Computed edits to a nanobody against a bacterial HicB family protein

The target is a HicB family protein from bacteria, and the sequence used here may be only one domain of it. Proteins of this family are best known as the antitoxin halves of toxin–antitoxin pairs. Target sequence: MKTSDRYLKIVEWSEEDQCYVGTCPGLMLGGIHGDEEAKVYRELCQVVEEWIDIYEQDGEPLPEATAGREYSGKFVVRVGQDLHKALAIGAMRHGESLNEHCVHLLREERARYGENKRAQRISGRARPSRKR

The site on the target combines a helix, whose contact residues run from V47 to D58, with the loop and strand from G26 to H33, and it takes in nearby loop residues such as E16, D17 and E60. It is partly greasy, through L27, M28, L29, V47, W51 and I54, and partly acidic, through E16, D17, E50, D58 and E60.

The binder is a nanobody, a single antibody domain that makes most of its contacts through three loops, CDR1 to CDR3. Residues are numbered sequentially along each chain, not by an antibody scheme. Starting sequence: QVQLQESGGGLEQPGGSLRLSCATSGVLYRLKDLGWYRQAPGKQRELVATFKVGGRIDYADFVEGRFTISRDNAKNTVYLQMNGLRPEDTAVYYCHAILYNPSRGKDEDYWGQGTQVTVSS

Here is the predicted structure of the unmutated complex.
Amino acid sequence: MKTSDRYLKIVEWSEEDQCYVGTCPGLMLGGIHGDEEAKVYRELCQVVEEWIDIYEQDGEPLPEATAGREYSGKFVVRVGQDLHKALAIGAMRHGESLNEHCVHLLREERARYGENKRAQRISGRARPSRKR
Amino acid sequence: QVQLQESGGGLEQPGGSLRLSCATSGVLYRLKDLGWYRQAPGKQRELVATFKVGGRIDYADFVEGRFTISRDNAKNTVYLQMNGLRPEDTAVYYCHAILYNPSRGKDEDYWGQGTQVTVSS
Repeated sequence: MKTSDRYLKIVEWSEEDQCYVGTCPGLMLGGIHGDEEAKVYRELCQVVEEWIDIYEQDGEPLPEATAGREYSGKFVVRVGQDLHKALAIGAMRHGESLNEHCVHLLREERARYGENKRAQRISGRARPSRKR
Repeated sequence: QVQLQESGGGLEQPGGSLRLSCATSGVLYRLKDLGWYRQAPGKQRELVATFKVGGRIDYADFVEGRFTISRDNAKNTVYLQMNGLRPEDTAVYYCHAILYNPSRGKDEDYWGQGTQVTVSS
């Protein structure tokens, strides 16, 4: 298993750019653009190897792995006193624990985000012109 | 070569909000830093907020939680949401990028032309 296998590589169609875009979240900021999905993926693999070398040359630790990660479902968020109070009151009003209340709110927002993305695609955005 | 074009500046009242946008174009896969600097009259250009390769976001201390930098990984636009504006936030705001240049073995800075933000009482 290569070091680069530990990093999630994403190639997807971009309606805004009217091309495929390859990215590697956490490891690199920018992306690779191209008209052929498979070629973008191959170039992305090469660029990810280059970035691993750059981190090493700079003496910087590699970011945490993003591929093959296990998620416990448990994490800590520091929300500040005002939001904490509002969430606690909201939980009491709904007759549920703070944890249950937060989970419901997070699930609702995730579902709403998916619906908003679908509505945006249906609206038929104008294509931007791009230089490469 | 990278091109950076800011928009969204303007005049606002204290306590108000503005959202700056920076359209980025060109070859971006060697991008190390992408974010915002500002320069007030008679002062040196200073960091406001920046994304760094490796997943870190740096904010200047003066931001005090009032500004949020954001972007979509698939998009070529970086944003600065500015809330709770104060007169001392008056400055030209610049989009800034650092890319690694393998031919020269070093990082190179790229700057936009800037967008004016004015906060007046």

In the starting model, CDR1 supplies Y29 against the target's I32 and V47, R30 in a salt bridge with E50, L31 on L29 and G30, and K32 on W51 and paired with D58. In CDR2, F51 rests on L29, and V53 on M28, L29 and W51. Y100 in CDR3 covers I54, while the framework residues R71 and K75 reach L29 and E16. All structures and all verdicts on binding here are computed; none is measured. Each design is compared with the working design, the best one so far.

The first design carries P102H, in CDR3. The binder's P102 only grazes the target's E50. The edit is predicted to impair binding, and the working design stays as it is. H102 touches E50 just as lightly, and L31 loses its contact with the target's G30. These contacts offer little to explain the result, though histidine, mostly uncharged at neutral pH, is probably a weak partner for an acid.

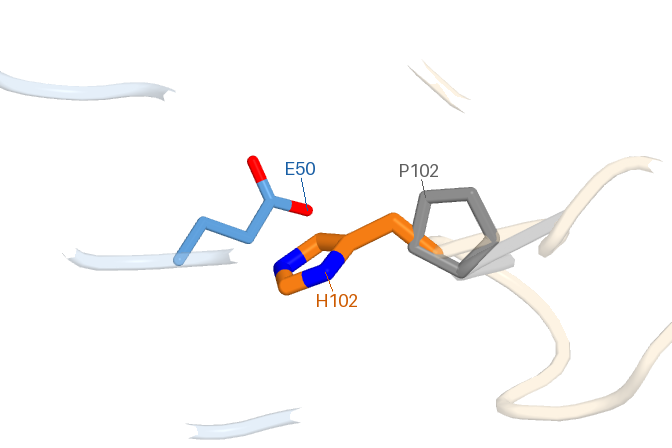
Close-up of P102H, with the old side chain in gray, the new one in orange and the target's E50 in blue. Only one of the repeated predictions is pictured each time, with dashes for its possible hydrogen bonds; the text counts only contacts that most of the models share.

The next design makes the edit L31F in CDR1, where the binder's L31 sits against the target's L29 and G30. The edit is predicted to be very harmful and is dropped. The model gives no dependable placement for F31, so its contacts cannot be read. One possible reason is size: phenylalanine is bulkier than leucine and may not fit here.

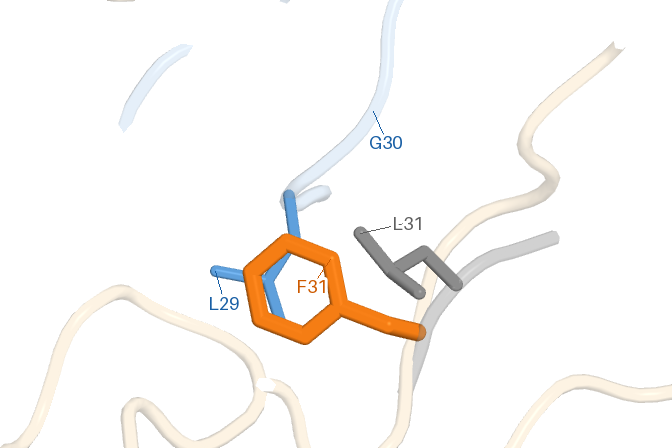
Close-up of L31F, with the variant laid onto the earlier design's pose and the target's L29 and G30 shown.

F51Y alters CDR2, where the binder's F51 lies on the target's L29. The edit is predicted to be harmless, neither gaining nor losing appreciably, and F51 is kept. Y51 still rests on L29, probably because the two side chains are both aromatic and close in size.

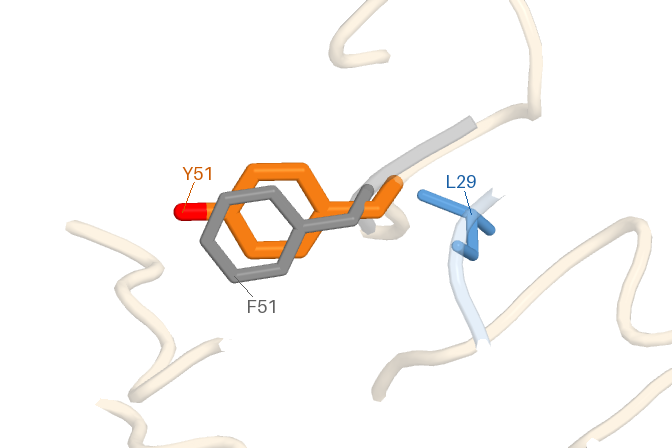
Close-up of F51Y beside the target's L29.

Another design pairs Y29F with F51Y. The binder's Y29 packs against the target's I32 and V47, and its backbone hydrogen-bonds to W51; F51 again covers L29. The pair comes out behind in the prediction, and neither edit is kept. F29 and Y51 hold all of those contacts, while V53 loses its touch on M28. Since F51Y alone is neutral, suspicion falls on Y29F, but the contacts do not show why it would hurt.

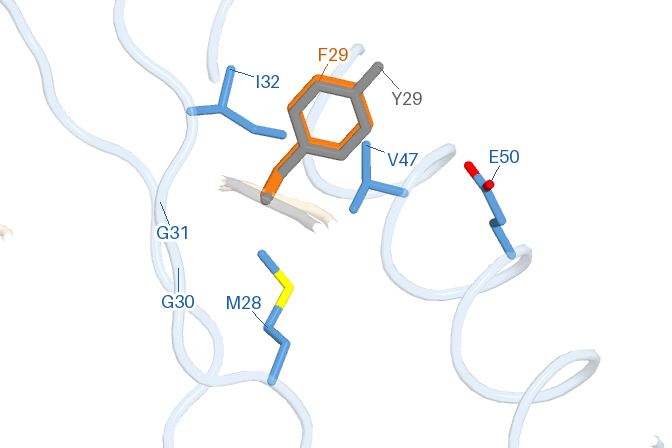
Close-up of Y29F, with the target's M28, G30, G31, I32, V47 and E50 shown.

K32Y changes a CDR1 lysine that packs on the target's W51 and forms a salt bridge with D58. It is predicted to impair binding, so K32 stays. Y32 has no reliable placement in the model. A likely factor is charge, because tyrosine cannot replace the lysine's positive charge opposite D58.

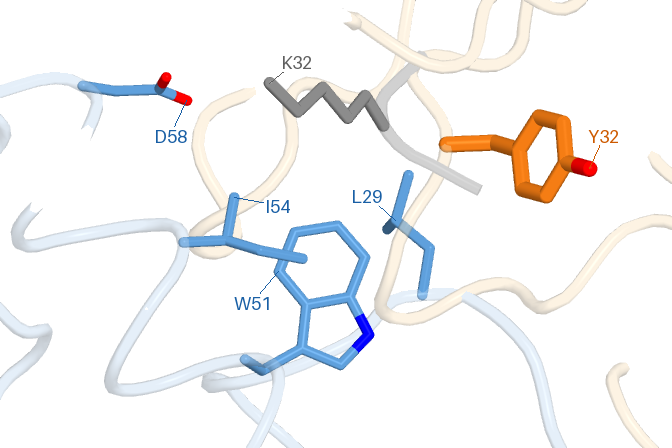
Close-up of K32Y, with the variant laid onto the earlier design's pose and the target's L29, W51, I54 and D58 shown.

The following design joins R30L in CDR1 to P102R in CDR3. The binder's R30 holds a salt bridge with the target's E50, the same acid that P102 only grazes. Together the edits are predicted to improve binding, and both are carried forward into the working design. L30 now packs on W51, R102 packs on E50 and pairs with its charge, and L31 no longer touches G30. The likely reason is that E50 keeps a positive partner while W51 gains a nonpolar neighbor, although the pair does not reveal how much each edit contributes.

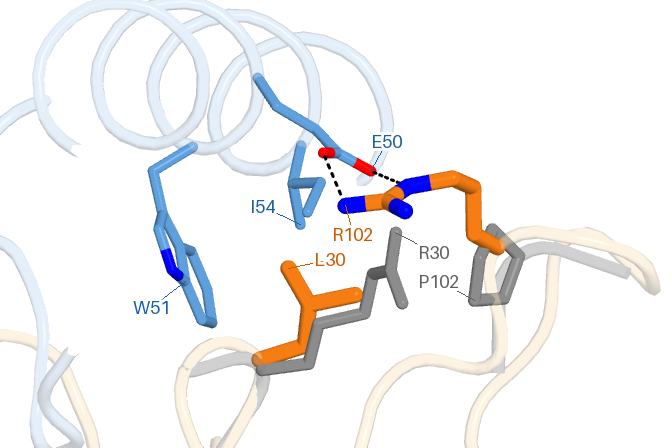
Close-up of R30L and P102R, with the target's E50, W51 and I54 shown.

V53Y replaces a small CDR2 side chain that touches the target's M28, L29 and W51. The design comes out ahead in the prediction, and V53Y joins R30L and P102R in the working design. Y53 gives up M28 and L29 but keeps W51, adds Y55 and E60, and hydrogen-bonds to D58. Tyrosine probably suits this spot because it is large, aromatic and polar at once, facing a surface that is both aromatic and acidic.

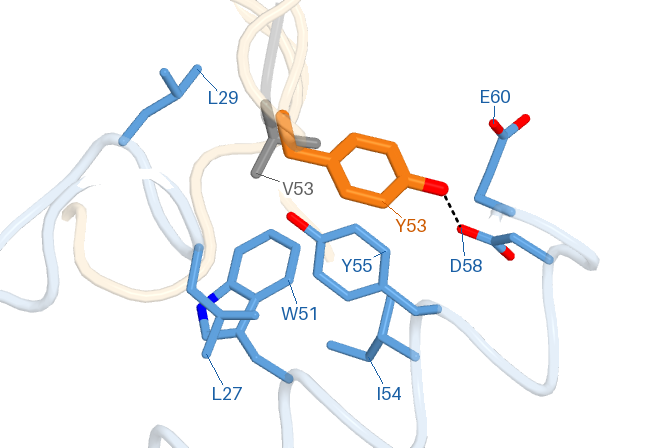
Close-up of V53Y, with the target's L27, L29, W51, I54, Y55, D58 and E60 shown.

Y53K and R102S come together in the next design. In the working design, Y53 packs on the target's W51, Y55 and E60 and hydrogen-bonds to D58, while R102 packs on E50 and forms a salt bridge with it. The pair is predicted to impair binding badly, and both edits are dropped. K53 still packs on W51 and Y55 and gains salt bridges with D58 and E60; S102 keeps only a hydrogen bond to E50, and the binder's R56 loses its salt bridge with E60. Losing the arginine's charge opposite E50 may contribute, but this design cannot separate the two edits.

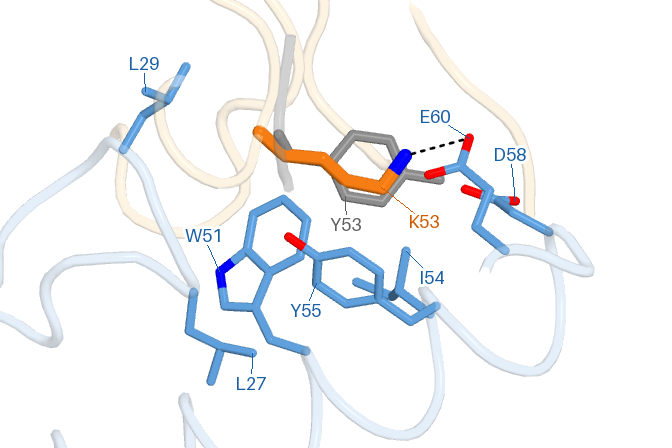
Close-up of Y53K, with the target's L27, L29, W51, I54, Y55, D58 and E60 shown.

Y100K puts a lysine in CDR3 where the binder's Y100 packs on the target's I54. The edit is predicted to be harmful, and Y100 is retained. K100 still packs on I54 and forms a salt bridge with D58, and N76 gains a hydrogen bond to D17. Yet K32 loses both W51 and D58, and Y53 loses E60. The new lysine seems to compete with K32 for the same acid, so charge is moved around more than it is added.

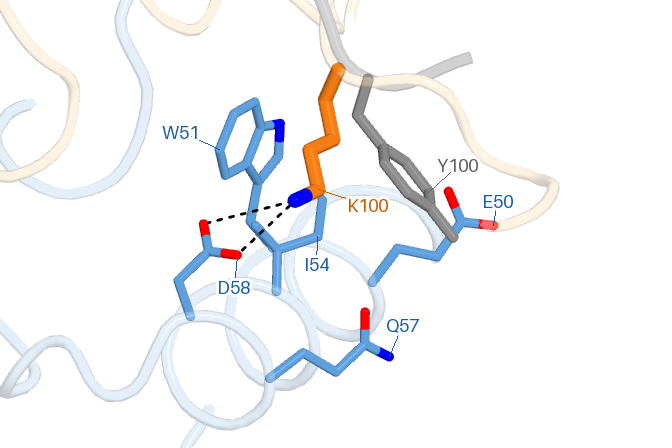
Close-up of Y100K, with the target's E50, W51, I54, Q57 and D58 shown.

L31F returns, this time with R102Q. In the working design, L31 packs on the target's L29, and R102 packs on E50 and pairs with its charge. The combination falls far behind in the prediction, and neither edit is kept. F31 makes only slight contact with L29 and W51, Q102 holds nothing steadily, and R71 loses its hydrogen bond to the backbone of L29. Glutamine is neutral and cannot keep the salt bridge, and the bulkier ring again seems a poor fit, but the blame cannot be divided between them.

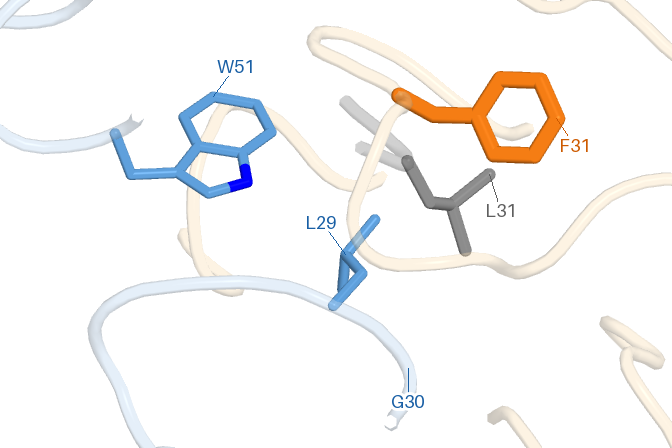
Close-up of L31F, with the target's L29, G30 and W51 shown.

Y53K is then made alone, replacing the tyrosine that touches the target's W51, Y55 and E60 and hydrogen-bonds to D58. The design is predicted to bind less well, and Y53 stays. K53 packs on W51 and Y55 and forms salt bridges with D58 and E60. Those added charge pairs apparently do not make up for the lost aromatic ring.

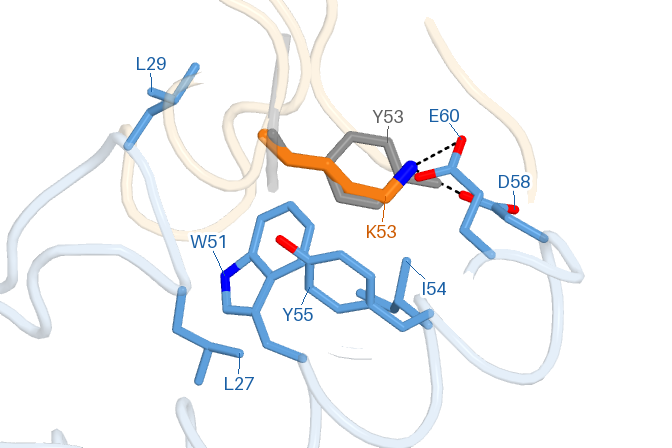
Close-up of Y53K made alone, with the target's L27, L29, W51, I54, Y55, D58 and E60 shown.

K52T shortens a CDR2 side chain that only brushes the target's L29. The prediction hardly moves, and K52 is kept. T52 brushes L29 in the same way, so the lysine's length and charge probably matter little here.

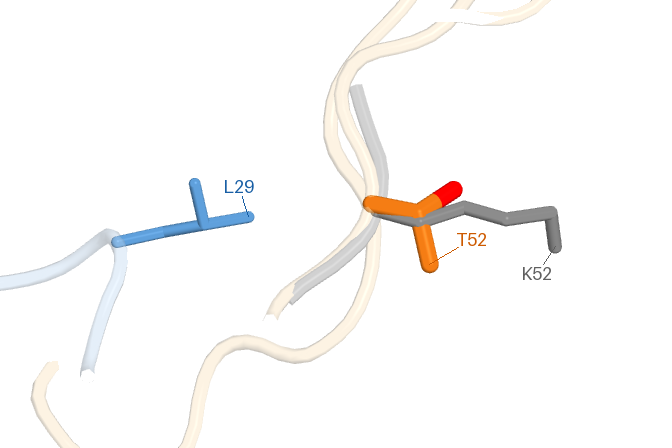
Close-up of K52T beside the target's L29.

F51Y is tried again, now on the working design, where F51 still rests on the target's L29. It is predicted to be harmless once more, with no gain to justify a change. Y51 keeps the contact with L29, again consistent with the likeness of the two aromatic side chains.

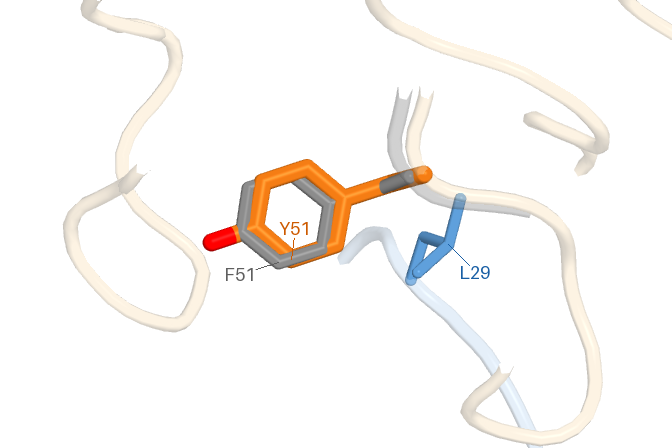
Close-up of F51Y on the later working design, with the target's L29 shown.

F51M and K52R are made together, changing the residue that packs on the target's L29 and its neighbor that only brushes it. The pair comes out level with the working design, which is left unchanged. M51 has just a light touch on L29. R52 forms a salt bridge with E60, but R56 loses its own, so one arginine appears simply to stand in for the other.

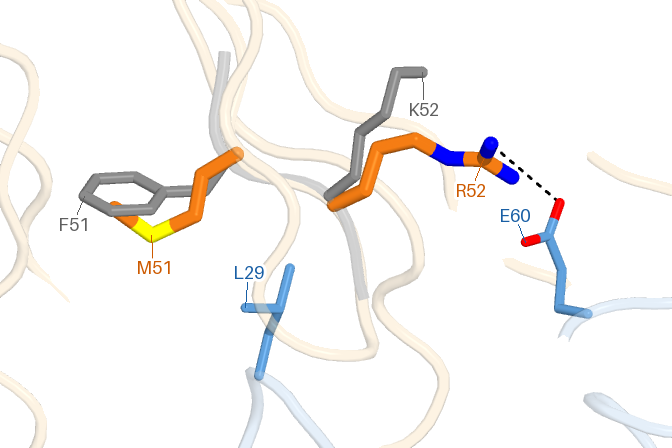
Close-up of F51M and K52R, with the target's L29 and E60 shown.

Y29N trims the CDR1 tyrosine that packs on the target's I32 and V47 and whose backbone hydrogen-bonds to W51. The edit is predicted to make no real difference, and Y29 remains. N29 loses I32 but keeps V47 and the backbone bond. The smaller, polar side chain seems to be tolerated, though the contacts do not explain why this edit is neutral when the pair containing Y29F is not.

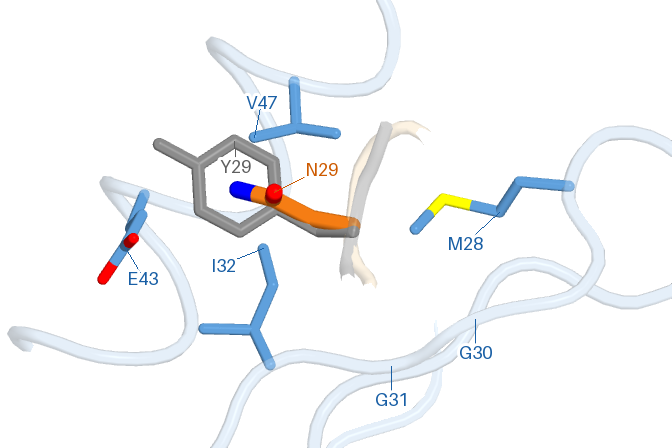
Close-up of Y29N, with the target's M28, G30, G31, I32, E43 and V47 shown.

The best design overall is therefore the start plus R30L, P102R and V53Y. It is predicted to bind far better than the start, with moderate confidence in the modelled interface. Final sequence: QVQLQESGGGLEQPGGSLRLSCATSGVLYLLKDLGWYRQAPGKQRELVATFKYGGRIDYADFVEGRFTISRDNAKNTVYLQMNGLRPEDTAVYYCHAILYNRSRGKDEDYWGQGTQVTVSS

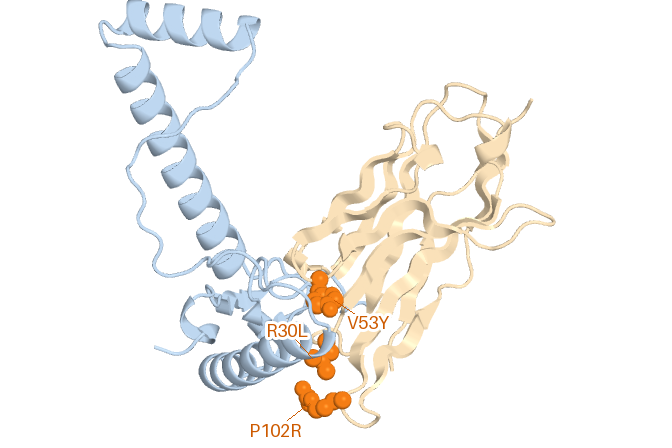
The whole final complex, with the target in pale blue, the binder in pale orange and the side chains that differ from the start as orange spheres.

For this target, the predictions favor a binder that covers the greasy surface with well-fitted side chains and meets each acid with a charge that is not already in use. Position 53 most clearly wants a large, aromatic and polar residue: tyrosine beats valine, and lysine falls behind despite its salt bridges. Position 31 favors leucine, since phenylalanine does very badly alone and again in a pair. Position 32 favors lysine, which serves both W51 and D58, though only tyrosine is tried in its place.

At position 102, arginine opposite E50 looks valuable, but its gain arrives together with R30L, and its losses to serine and glutamine also come in pairs. Leucine at position 30 carries the same doubt. Position 100 favors tyrosine on I54 over lysine.

Positions 51 and 52 are tolerant, and position 29 accepts asparagine, while phenylalanine there remains suspect. The main things to avoid are extra bulk at position 31 and a lysine that gains a salt bridge at the cost of an aromatic side chain or of a neighbor's existing contacts.